The starting design is a 94-residue, largely helical minibinder directed at an alpha/beta fold hydrolase from Pseudomonadota, and it cannot be placed on that target with any confidence. All structures and effects on binding described here are a prediction model's presumably reasonable estimates, not measurements.

The target sequence is MQDVIRSDLIQAYNAKKEGKGPLVVVGHSMGGVILADMLTDPTSAGLPDDIAIDALFTVGSQPGLFAALGVLSSNPPTGSSRRRPDCVKKWFNVFDPIDPLAFRTDMIYTGAEDVVFNSVAGITDAHSKYFQRPQFYARTRERLNASGIL

The binder begins as QILYFDDPNFVDKFYKFMFSYVKSLKKKTGESIKSIEEILKIFFKLLKLYRKNIGNPEEGIKIFQKEAEKFPDNGVIQLMIERLKDALEVQKSR

Each mutant is built on and compared with the baseline, the best design so far, and its mutations are carried forward only if it improves on that design.

The sequence containing L3F is predicted to bind about as tightly as the starting design. An aromatic ring replaces leucine in a loop near the binder's N-terminus, but the placement stays too uncertain to assign contacts.

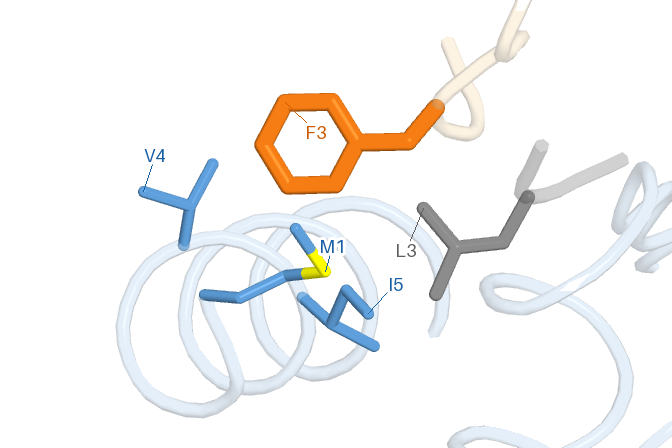
L3F near target Met1, Val4 and Ile5, with the old binder laid onto the new pose, the old side chain gray, the new one orange and target residues blue. Throughout, dashed lines are the polar contacts of just the one model drawn; the text follows the consensus of the predictions, so the two can differ.

For F43Y, the predicted outcome is essentially no change in affinity. Adding a hydroxyl to this ring in the binder's helix 2 leaves the binding mode unresolved.

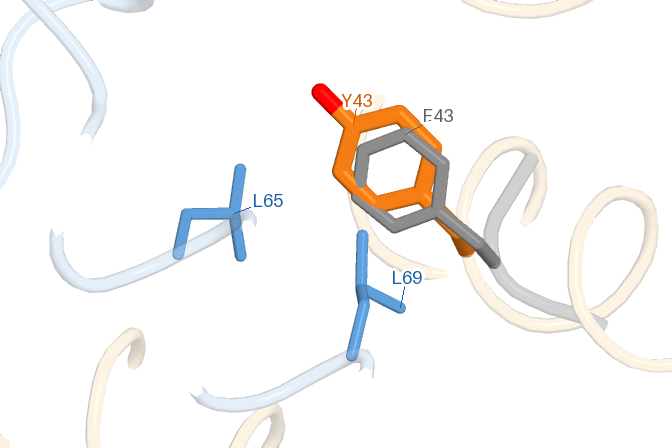
F43Y beside target Leu65 and Leu69.

Under R83W, modelled binding is worse. A bulky indole replaces a flexible, charged side chain in helix 4, though no reliable contacts are available to explain the loss.

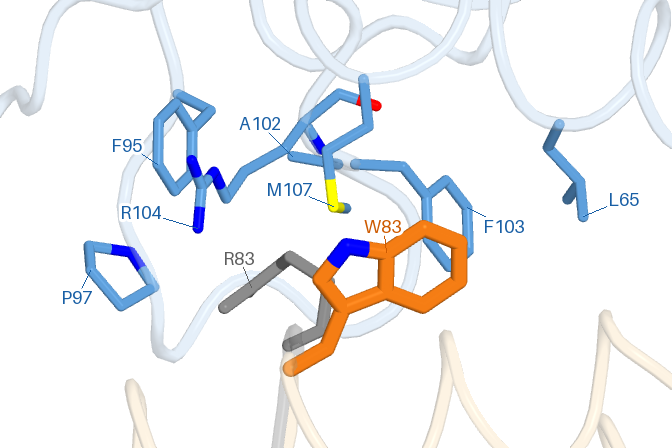
R83W among target Phe95, Pro97, Phe103 and Arg104.

Carrying K28H and R83M, the binder is expected to perform much like the baseline. Removing positive charge from helices 1 and 4 does not settle it on the target.

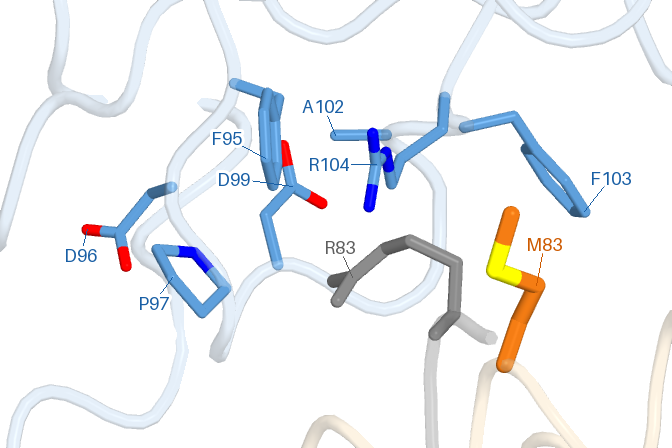
R83M near target Asp99, Ala102 and Arg104.

The V76W and R83Q mutant looks like a step backward in the prediction. Both mutations lie in helix 4, and their separate effects cannot be read from a complex that remains ill defined.

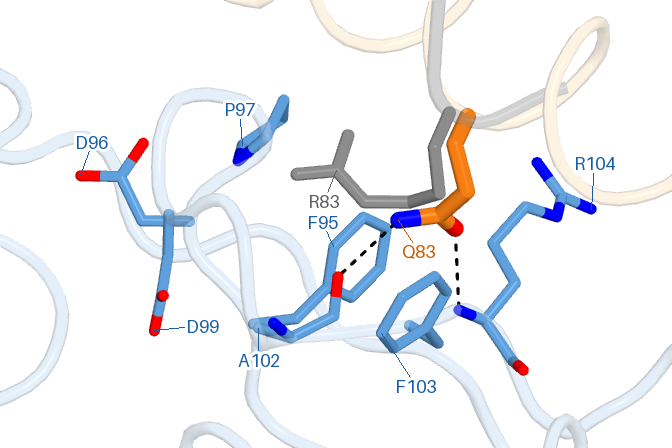
R83Q near target Pro97, Ala102 and Arg104.

For the L3Y and V76F variant, predicted binding deteriorates, again without a dependable placement. Both mutants with an aromatic at binder position 76 lose ground, which hints at limited room, although neither isolates that change.

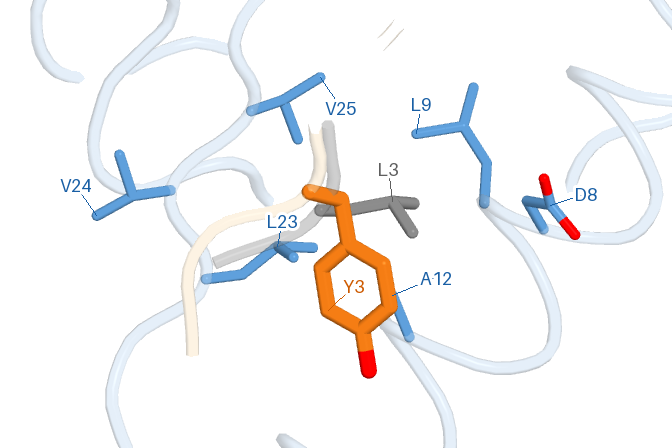
L3Y near target Asp8, Ala12 and Val24.

The sequence containing L3R and R83Q is predicted to bind more tightly and becomes the baseline. The binder now has a defined position. Its Arg3 forms a salt bridge with target Asp8, lies against Ala12, and makes backbone-to-backbone hydrogen bonds with target Val24 and Val26. Binder Gln83 rests on target Phe103 and Arg104 and hydrogen bonds to the backbone of Ala102 and Arg104, a role suited to a neutral amide. Since R83Q fares worse alongside V76W, the credit stays with the pair.

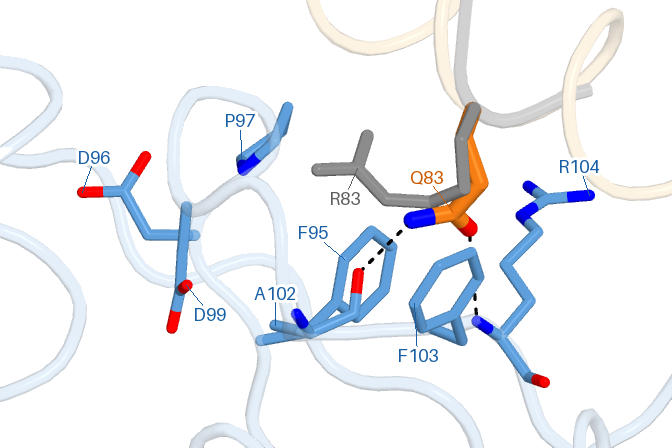
R83Q beside target Ala102, Phe103 and Arg104.

For R3Y, V22E and G55A together, the predicted outcome is a loss of affinity, and the placement becomes uncertain again. Tyrosine cannot keep the salt bridge to target Asp8, and glutamate puts charge where Val22 of binder helix 1 meets target Val71. Either could be costly, as could restricting the binder's loop at Gly55, which only grazes target Ile123.

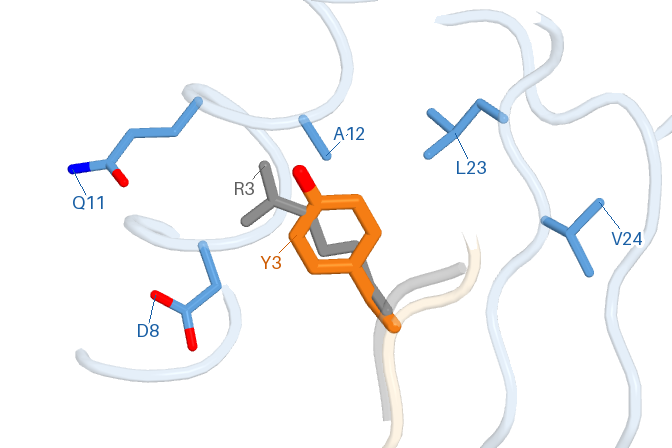
R3Y near target Asp8, Gln11 and Ala12.

Under L47F, computed binding is better, and the mutation is kept. In binder helix 2, leucine contacts only target Leu101, whereas phenylalanine also reaches Phe103, so the larger ring plausibly covers this hydrophobic patch more fully. Contacts along binder helix 1 shift too: Phe10 gains target His127 and Phe17 gains target Ile34 and Phe66, while binder Phe14 and Tyr21 leave target Met30.

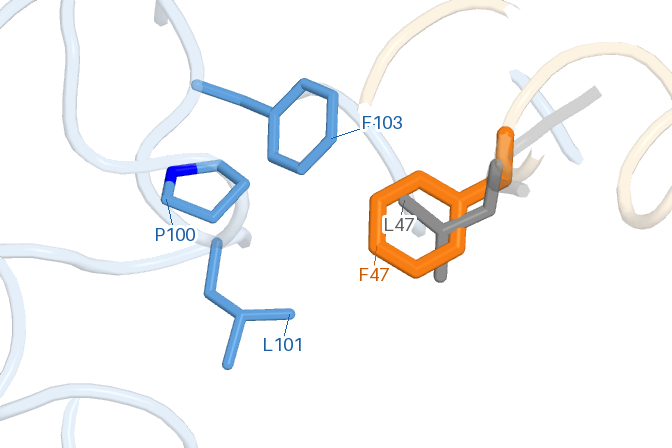
L47F beside target Pro100, Leu101 and Phe103.

Carrying V11M and G55Y, the design is predicted to bind no differently from the baseline. In binder helix 1, methionine loses valine's marginal contact with target Leu101, while Tyr55 in the binder's loop settles against target Ile123. Binder Val90 gains target Asn118 as binder Tyr50 loses target Pro100, so these small changes may cancel.

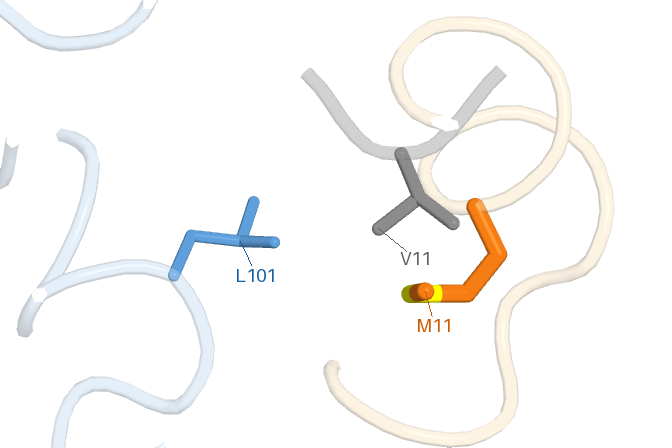
V11M near target Leu101.

The E31R, I39K and G75Q mutant looks like a large improvement in predicted binding, and all three mutations enter the baseline. Their own contacts do little to explain it. Binder Arg31, in a loop, has no stable partner, Lys39 in helix 2 brushes target Ala68 and Leu69, and Gln75 in binder helix 4 just reaches target Ala68, Met107 and Ile108. The benefit may be indirect: binder Leu40 now meets target Leu69, and binder Tyr21 trades its hydrogen bond to target Asp37 for packing against Val33 and Val71, although binder Val22 and Tyr50 lose contacts.

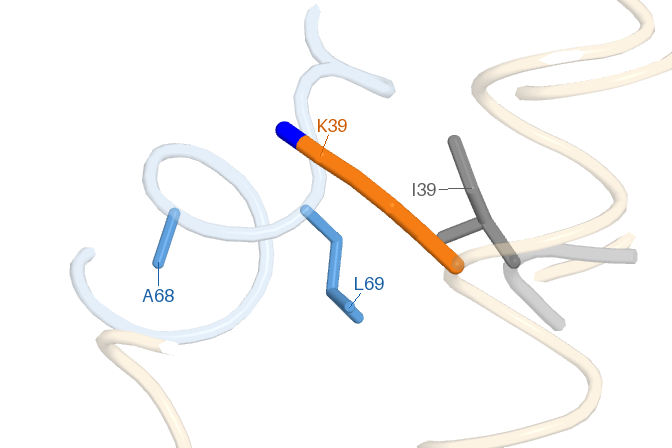
I39K beside target Ala68 and Leu69.

For the F5S and L79M variant, modelled binding improves, and both mutations are retained. Serine in the binder's loop gives up phenylalanine's contacts with target Pro100 and Ile123. In binder helix 4, Met79 keeps target Phe103 and Ile108 and exchanges Arg104 for Leu65, suggesting that a flexible nonpolar chain suits this site, though it is not tested alone. Binder Tyr21 also recovers its bond to target Asp37, and binder Gln75 closes on target Ile108.

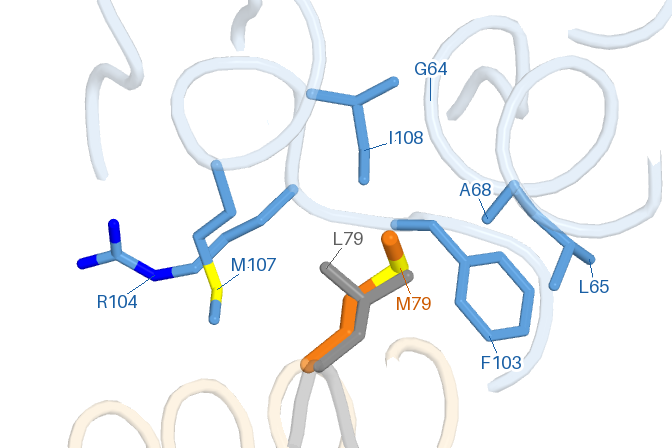
L79M among target Leu65, Phe103, Arg104 and Ile108.

The sequence containing Y4Q, Q78F and Q83Y is predicted to bind far more loosely. Binder positions 4 and 78 make at most glancing contacts before or after, which directs suspicion to position 83. Tyrosine there abandons target Phe103 and Arg104 for Phe95, Pro97 and Ala102, and hydrogen bonds to the backbone of that target loop. Despite these new bonds, its bulk may unseat the binder, whose Ala87 loses target Pro97 and whose Lys28 loses its bond to target Ser73.

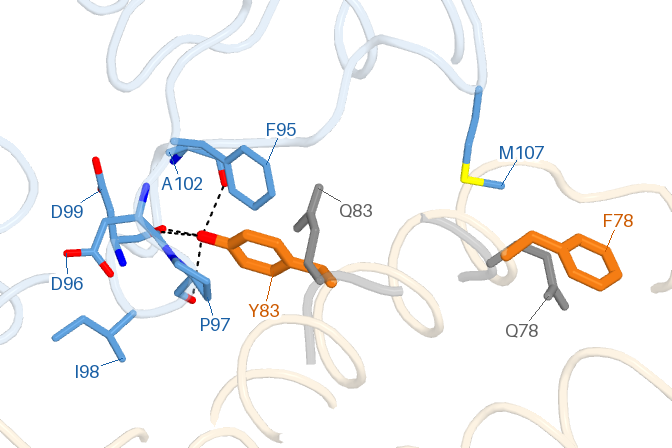
Q83Y and Q78F with target Phe95, Pro97, Ala102 and Met107.

For R3N with D86L, the predicted outcome is a loss of affinity. Binder Arg3 no longer holds a consistent contact in this baseline, and asparagine makes none either. The likelier cause is in binder helix 4, where Leu86 still meets target Phe95 and Pro97 but loses Val116 and aspartate's salt bridge to target Arg104.

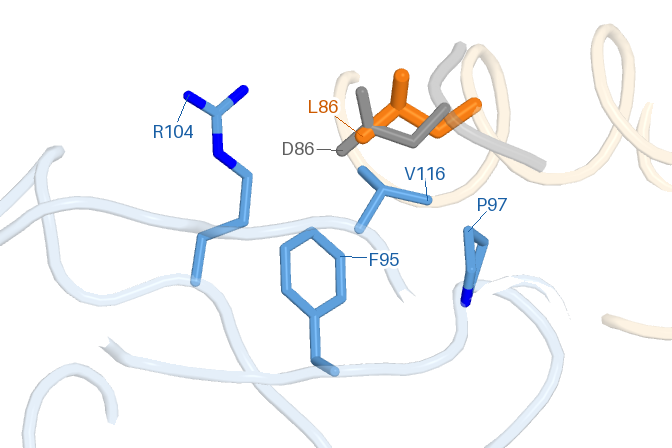
D86L with target Phe95, Pro97, Arg104 and Val116.

Under I54Q, computed binding is essentially unaffected. Isoleucine in binder helix 2 lies against target Pro97, Ile98 and Pro100. Glutamine keeps the Pro100 contact and hydrogen bonds to the Pro97 backbone, which may offset the lost packing.

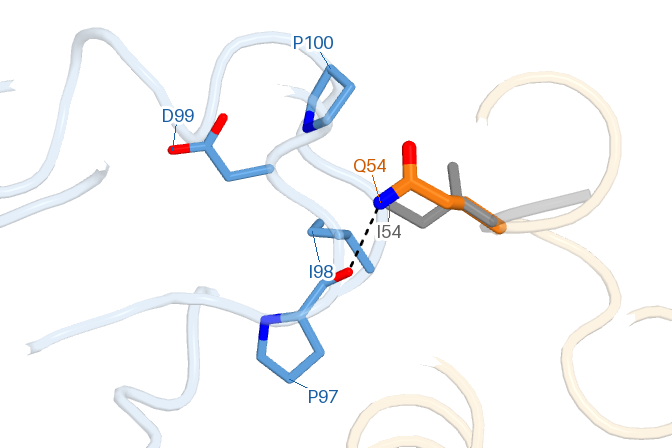
I54Q beside target Pro97, Ile98 and Pro100.

Carrying I36L, L40F and E82P, the design is expected to be a far weaker binder than the baseline. In binder helix 2, Leu36 and Phe40 both press on target Val71, and position 40 gives up target Leu69. Binder Pro82 keeps target Met107 and adds Arg104, but proline lacks a backbone amide hydrogen and may distort helix 4. Helix 1 also rearranges its contacts, with binder Phe14 losing target Phe66 and binder Phe17 losing target Val33. Crowding and helix strain are both plausible causes.

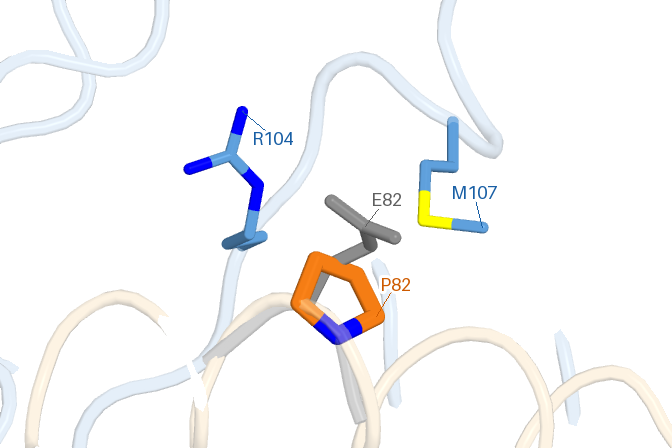
E82P beside target Arg104 and Met107.

The R94P mutant looks neutral in the prediction. Proline removes the hydrogen bonds from the binder's last residue to target Asn118 and the Ser119 backbone, suggesting that these terminal bonds contribute little.

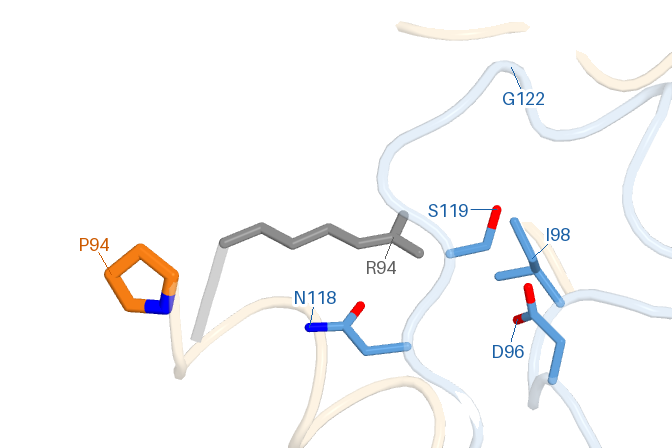
R94P near target Asn118 and Ser119.

For the Y4D and F10V variant, predicted binding persists about unchanged. Neither residue at binder loop position 4 engages the target consistently. In binder helix 1, Val10 retains target Leu101 but loses His127 and Ser128, so those contacts appear dispensable.

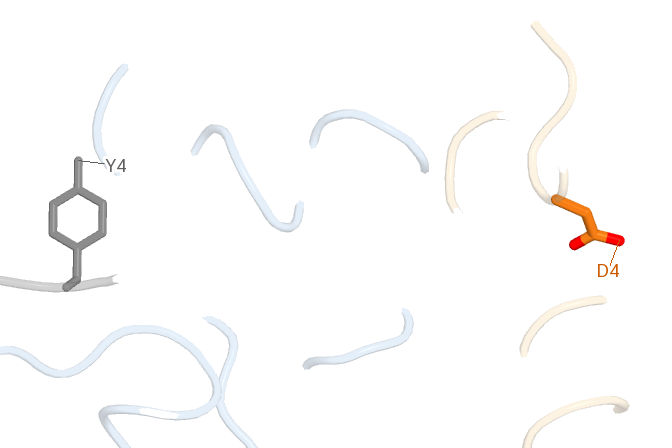
Y4D, with the old binder laid onto the new pose and no target residue close enough to draw.

The best design overall is therefore the baseline established by F5S and L79M, which also carries L3R, E31R, I39K, L47F, G75Q and R83Q. It has a confidently modelled interface and is predicted to bind far better than the starting design.

Its sequence is QIRYSDDPNFVDKFYKFMFSYVKSLKKKTGRSIKSIEEKLKIFFKLFKLYRKNIGNPEEGIKIFQKEAEKFPDNQVIQMMIEQLKDALEVQKSR

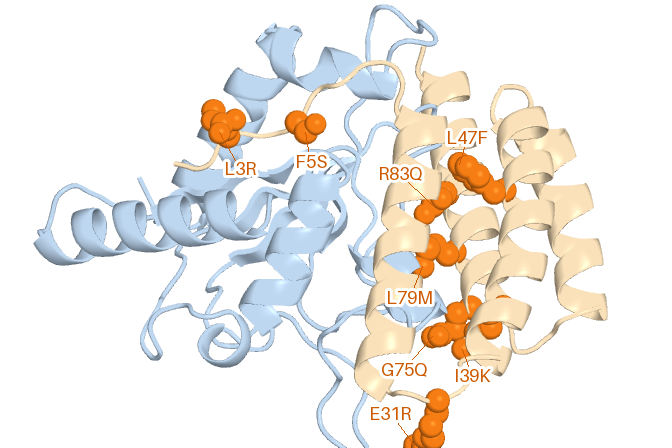
The final complex, with the target pale blue, the binder pale orange and side chains that differ from the start as orange spheres.

Against this target, the predictions favor a broad hydrophobic face built from three binder helices. In helix 1, Phe14, Phe17, Met18 and Tyr21 gather around target Phe66. Binder Leu40, Phe43 and Val76 cover target Leu69, while binder Phe47 and Met79 share target Phe103. The clearest single preference is for an aromatic ring over leucine at binder position 47. Flexible methionine at 79 and the long polar residues at 31, 39 and 75 are supported only in their combinations.

Beside this face, the predictions favor polar groups with specific partners: a glutamine at binder position 83 bonding to the backbone of target Arg104, and an aspartate at binder position 86 pairing with its charge. Binder positions 10, 54 and 94 tolerate the substitutions tried. The changes to avoid are large aromatics at binder position 83 and, on the weaker evidence of combined mutations, aromatics at 76, loss of the acid at 86, charge at 22, extra bulk at 40 and proline within helix 4.